The starting design was a 94-residue minibinder that sat with its second and third helices against the target, a ferrous iron transporter FeoA-like domain-containing protein from Chloroflexota. All structures and binding outcomes here were predicted by computer, not measured.

Target sequence: MKSQSEVSLPLPMASEGSHVRIVGFHGNQRNAHRLAELGMNPGVILTLLRNNGGSLLVAVGDTRLALNYGMAQAVLVCPLEREVS

Starting design: MDKRVRKALKKLRKKLGKVGKKVNLAFERIADYFMSISKEKRKKALDIFIKNWVEREVKRGKINEKEVKEVYKVKKEEEKILKLIDKIDEEKNN

Computed backbone of the complex, before any changes:
Amino acid sequence: MKSQSEVSLPLPMASEGSHVRIVGFHGNQRNAHRLAELGMNPGVILTLLRNNGGSLLVAVGDTRLALNYGMAQAVLVCPLEREVS
Amino acid sequence: MDKRVRKALKKLRKKLGKVGKKVNLAFERIADYFMSISKEKRKKALDIFIKNWVEREVKRGKINEKEVKEVYKVKKEEEKILKLIDKIDEEKNN
Repeated sequence: MKSQSEVSLPLPMASEGSHVRIVGFHGNQRNAHRLAELGMNPGVILTLLRNNGGSLLVAVGDTRLALNYGMAQAVLVCPLEREVS
Repeated sequence: MDKRVRKALKKLRKKLGKVGKKVNLAFERIADYFMSISKEKRKKALDIFIKNWVEREVKRGKINEKEVKEVYKVKKEEEKILKLIDKIDEEKNN
């Protein structure tokens, strides 16, 4: 496995429409616990469907979830890429 | 968020037009992330933040070419705020 030198991002910073992998959480433990209950755990792939500035809409498998900004910014992701950007 | 960073963001925001204020507020909402990553990653993270923010606003027709130029001027000011964050980080480490 190659060394991980790329930047992980809070979910609201990801490109709208992109697929991302959850790498972890930052911030308080309560948000991490609540996110885990929603199925948002390290390794999970999600799609950022919409970022309206106050909340985000994401897809996790067949489920669409609305996240307020406070919860969303606690999710650290890395982009899934198959192409040069 | 460190009070010095909040104060610096607020001071910058007072000098900005409508679009500049929007991107500055968006940056403030993720400032804790910038404080949580290493110094070496901060500039690249800011580049990504601005690029993706601009793409979204342009795609939605909310900003024009002149306003994109304004956003990139704000980016330069936010790089100075990253230097403040670097300084604060150094105080914690040694």

On helix 2, the binder's Arg29 and Ile30 lay against target Tyr69, while the binder's Tyr33 rested on a largely nonpolar patch around target Pro10 and Met13. Helix 3 followed the target's N-terminal stretch, with the binder's Lys44, Ile48 and Phe49 meeting target Val7, Leu9 and Met13, respectively. Farther along, the binder's Asn52, Arg56 and Arg60 faced a more polar region that included target Ser15, Glu16 and Asn51.

The first variant, R56W, replaced a binder arginine that leaned on target Glu16 and Asn51. It ranked far worse than the start, which remained the working design. No reliable placement on the target emerged. A bulky, neutral indole probably made a poor substitute for a flexible cation beside an acidic residue.

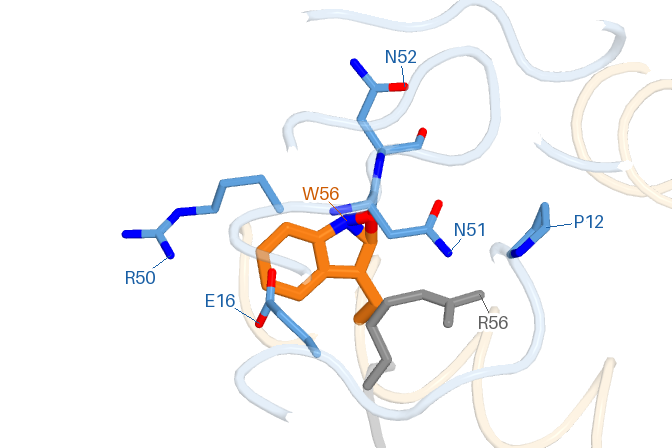
R56W is shown with the old side chain in gray, the new one in orange, and target residues including Glu16 and Asn51 in blue. In every panel, a dashed line is a polar contact in that particular model; the description keeps to bonds found in a majority of the models.

The swap Y33G removed the binder ring that hydrogen-bonded to the backbone of target Ser8 and covered target Leu9, Pro10, Met13 and Leu76. The predicted effect was negative, and the geometry of the complex became uncertain. Glycine has no side chain to fill that space and tends to loosen helices, so either cost could have contributed.

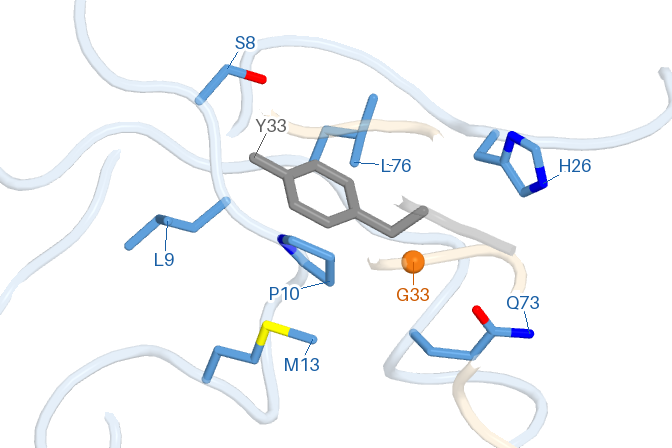
Y33G is shown among target Ser8, Leu9, Pro10, Met13 and Leu76.

Y33R exchanged the same tyrosine, with its backbone hydrogen bond and nonpolar contacts, for a long, charged side chain. The calculation strongly disfavored it and gave no dependable binding mode. Since arginine fared worse than glycine, placing a charge on this patch may have cost more than leaving it uncovered.

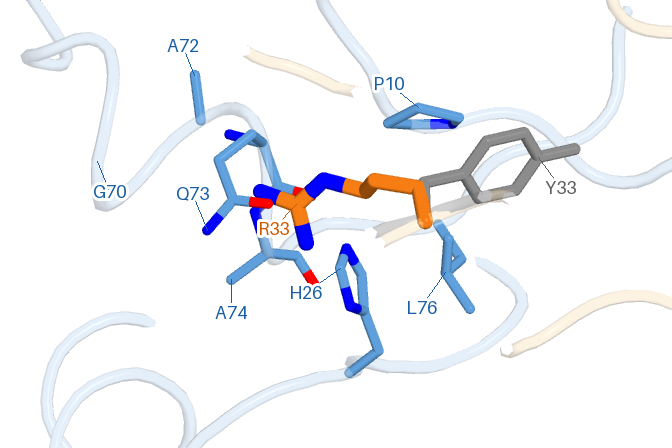
Y33R is laid onto the earlier design's pose, near target Pro10, His26, Gln73 and Leu76.

In R29Q, glutamine replaced the binder arginine that lay along target Tyr69 and hydrogen-bonded to the backbone of target Gly53. This swap was predicted to diminish binding. Its contacts could not be assigned with confidence, but a shorter, neutral side chain plausibly lacked the reach for that backbone and offered less to the aromatic ring.

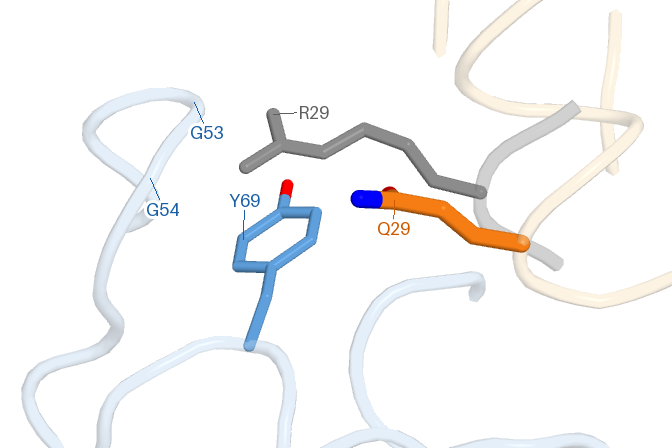
R29Q appears beside target Gly53, Gly54 and Tyr69.

N52V altered the binder's Asn52, which touched target Ser15 and made a hydrogen bond to the backbone of target Met13. The variant ranked worse, with its position on the target unresolved. Valine's side chain cannot form hydrogen bonds, and its branched shape is not ideal in a helix, which suggested possible reasons for the drop.

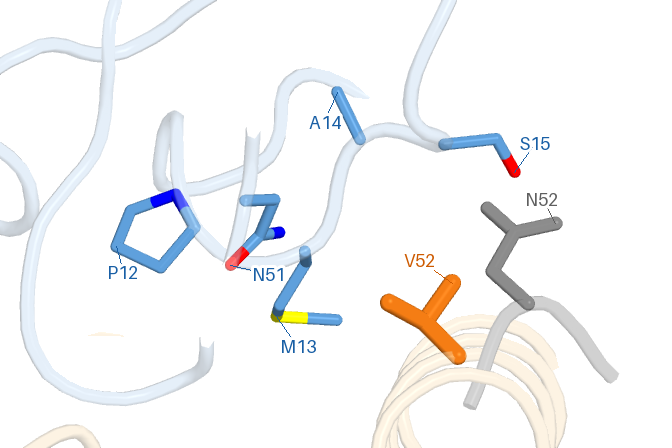
The binder's N52V is shown near target Met13, Ala14 and Ser15.

R56H returned to the binder arginine next to target Glu16 and Asn51, this time with a small polar ring. It was disfavored by the calculation, though less severely than tryptophan, and yielded no trustworthy structure. Both rings gave up arginine's flexibility and full positive charge, so these properties seemed useful here.

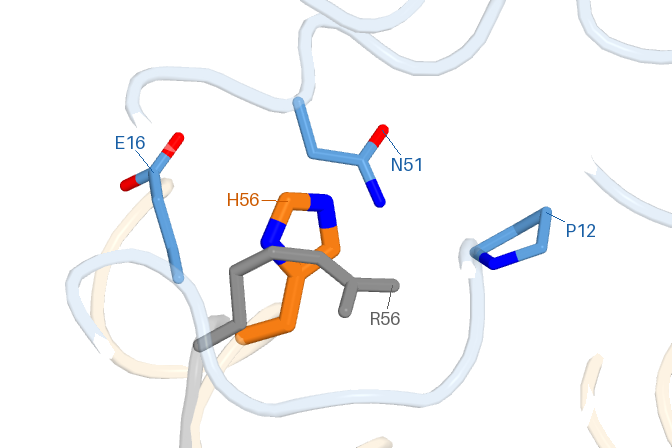
R56H is shown with target Pro12, Glu16 and Asn51.

With R29H, histidine took the place of the binder arginine spanning target Gly53 and Tyr69. The predicted effect was negative, and the new contacts were uncertain. As neither histidine nor glutamine matched arginine, length or charge probably mattered more at this position than polarity alone.

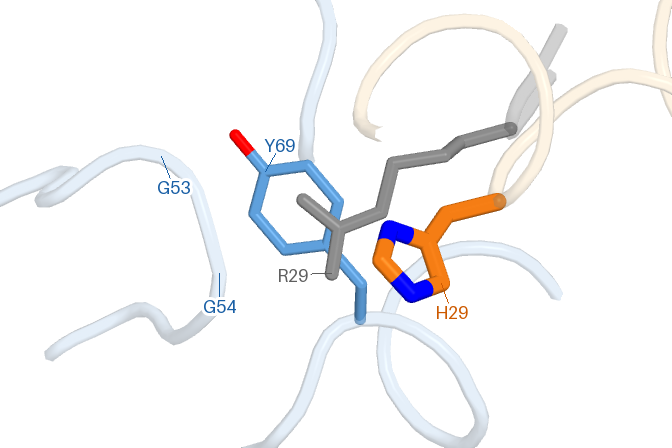
R29H is drawn next to target Gly53, Gly54 and Tyr69.

R60H changed a helix 3 arginine that formed a salt bridge with target Glu16, hydrogen-bonded to the backbone of target Asn51 and lay close to target Arg50. The variant ranked far better and became the working design. The binder's His60 hydrogen-bonded to target Glu16 and rested against target Arg50, while the binder's Lys59 gained a salt bridge to that same glutamate. A mostly neutral histidine likely relieved the repulsion between the arginines, with the neighboring lysine taking over the charge pairing.

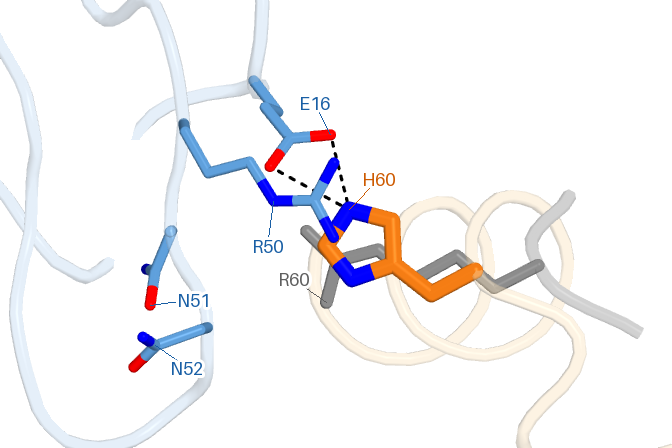
R60H is shown among target Glu16, Arg50, Asn51 and Asn52.

On that background, I48S put serine where the binder's isoleucine had pressed against target Leu9. It was predicted to diminish binding sharply, and no convincing arrangement of the complex was found. A small hydroxyl side chain presumably could not shield the leucine from water as isoleucine had.

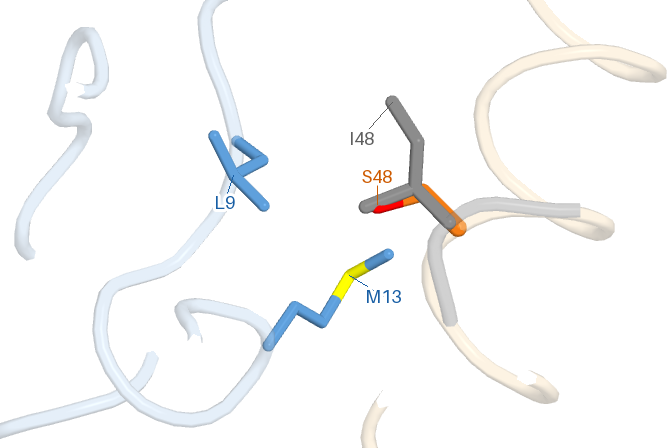
I48S appears with target Leu9 and Met13.

I30H replaced a helix 2 isoleucine that, in the working design, contacted only target Met13. The calculation favored the swap, and it was carried forward alongside R60H. The binder's His30 nestled among target Pro10, Pro12, Met13 and Tyr69 and hydrogen-bonded to target Tyr69 and Gln73. The backbone of binder Arg29 also gained a hydrogen bond to that glutamine. Histidine seemed suited to this border between nonpolar and polar surface, having a flat face for packing and nitrogens for hydrogen bonding.

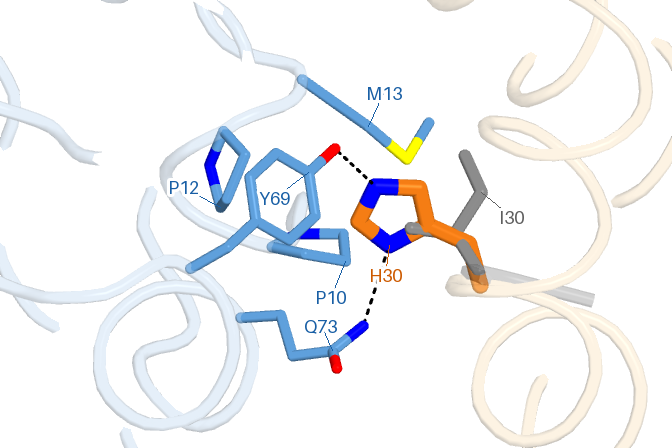
I30H is shown among target Pro10, Pro12, Met13, Tyr69 and Gln73.

K59R substituted arginine for the binder lysine now paired with target Glu16. The ranking was essentially unchanged, so lysine stayed. Arginine formed the same salt bridge, and its larger charged group apparently added nothing.

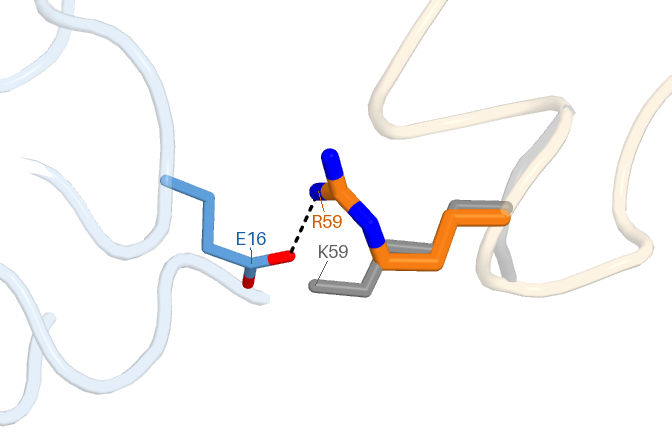
K59R is drawn with target Glu16.

F34D introduced aspartate at the binder's Phe34, which only grazed target Met13. The predicted effect was strongly negative. Aspartate found no lasting contact with the target, and the binder's His30 lost its packing against target Pro12 and Tyr69, along with its hydrogen bond to that tyrosine. The phenylalanine may have supported the binder's own packing and so held helix 2 in place, a role that its slight target contact would not reveal.

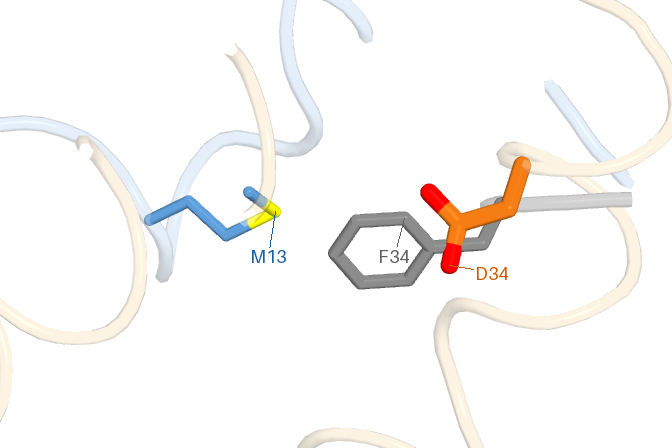
F34D is shown near target Met13.

D32N removed the charge from a binder aspartate that brushed target His26. The calculation was indifferent, and the swap was not kept. Asparagine made the same glancing contact, suggesting that the charge mattered little at this edge of the interface.

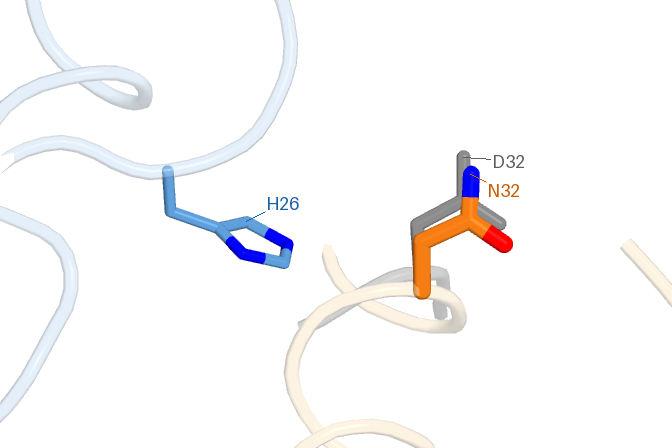
D32N appears beside target His26.

A45F enlarged a helix 3 alanine that had only marginal contact with target Met13. This variant ranked far worse than the working design. The new ring reached target Val7, Ser8 and Leu9, but the binder's Tyr33 and Ile48 both lost target Leu9, and the binder's Lys41 lost target Val7. The added bulk appeared to displace packing that was worth more than the contacts it brought.

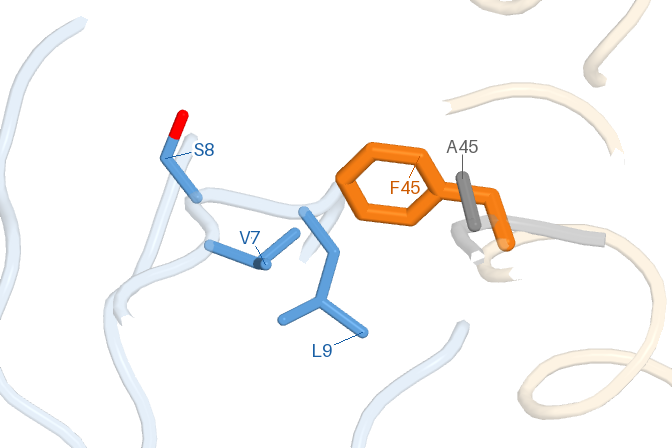
A45F is shown with target Val7, Ser8 and Leu9.

K59H put histidine in place of the binder lysine that formed a salt bridge with target Glu16. Predicted binding stayed about level, and the working design kept its lysine. Histidine scarcely reached the glutamate, so this salt bridge looked dispensable. In hindsight, the gain from R60H probably owed more to the change at position 60 itself than to the new pairing next door.

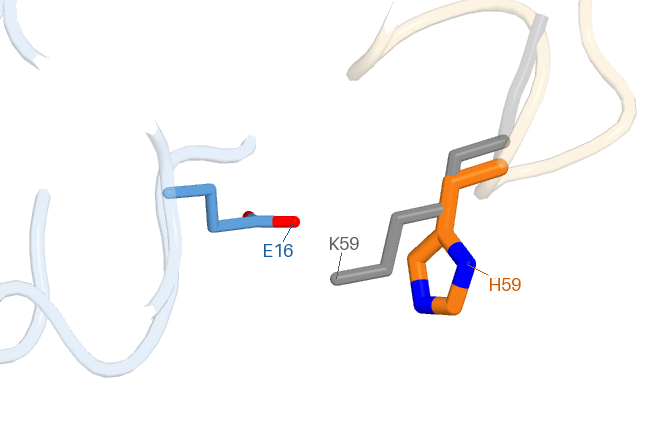
K59H is drawn beside target Glu16.

A26E placed glutamate at the binder's Ala26, a helix 2 residue with no consistent target contact. The swap was predicted to boost binding and joined the working design. The glutamate lay against target Tyr69 and hydrogen-bonded to it. Elsewhere, the binder's Phe34 settled onto target Met13 and its Arg56 gained a hydrogen bond to target Asn51, while its His30 lost the one to target Gln73. Extending the interface around the tyrosine likely helped, although the accompanying shifts may also have contributed.

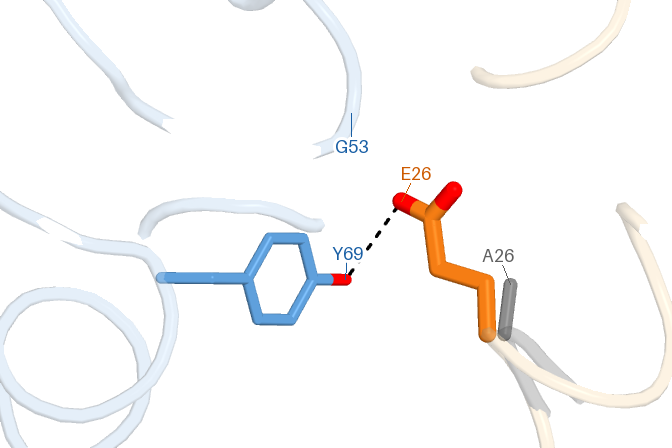
The binder's A26E is shown with target Gly53 and Tyr69.

K62T shortened a binder loop lysine that hydrogen-bonded to the backbone of the target's Asn52. The predicted effect was neutral, and lysine was retained. Threonine made no stable contact with the target, so the original bond, perhaps exposed to competing water, seemed to contribute little.

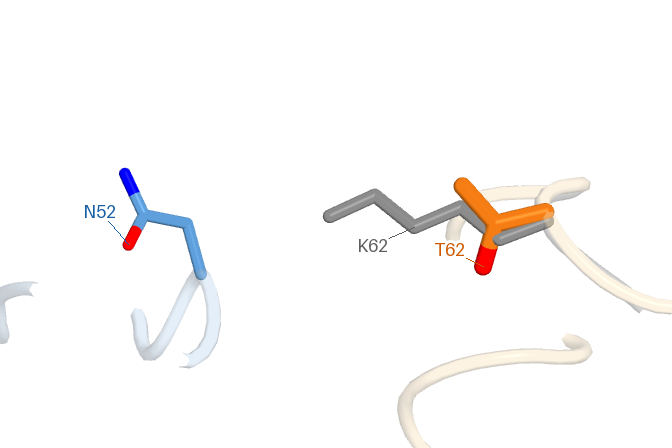
K62T appears near the target's Asn52.

The best design overall carried A26E, I30H and R60H. It ranked far better than the start, and its interface was predicted with confidence.

Final design: MDKRVRKALKKLRKKLGKVGKKVNLEFERHADYFMSISKEKRKKALDIFIKNWVEREVKHGKINEKEVKEVYKVKKEEEKILKLIDKIDEEKNN

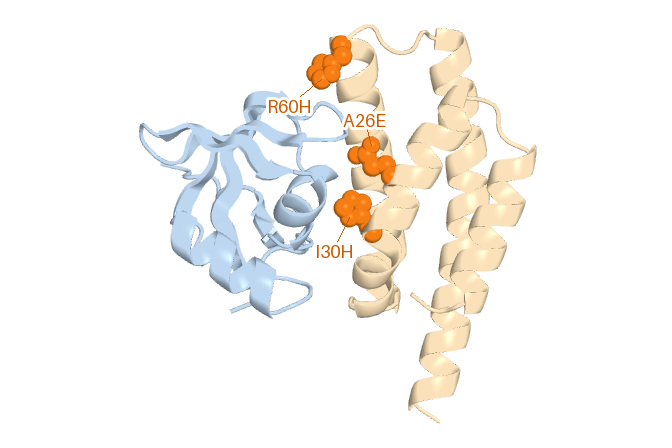
The whole final complex is shown with the target in pale blue, the binder in pale orange and the side chains that differ from the start as orange spheres.

Taken together, the predictions favored a binder that covered target Leu9, Pro10 and Met13 with nonpolar side chains, notably an aromatic Tyr33 and an aliphatic Ile48, with Phe34 in apparent support and a small residue at position 45. Around target Tyr69, they favored binder residues able to both pack and hydrogen-bond: Glu26, His30 and a long Arg29. Toward the polar end, they preferred the binder's Asn52 for bonding to the target backbone, Arg56 beside target Asn51, and histidine over arginine at position 60, between target Glu16 and Arg50.

Binder positions 32, 59 and 62 tolerated the swaps tried without gaining from them. The calculations argued against charge at binder positions 33 and 34, shrinking 33 or 48, bulk at 45, valine at 52, and replacing the arginines at 29 and 56. They also suggested keeping a full positive charge away from target Arg50.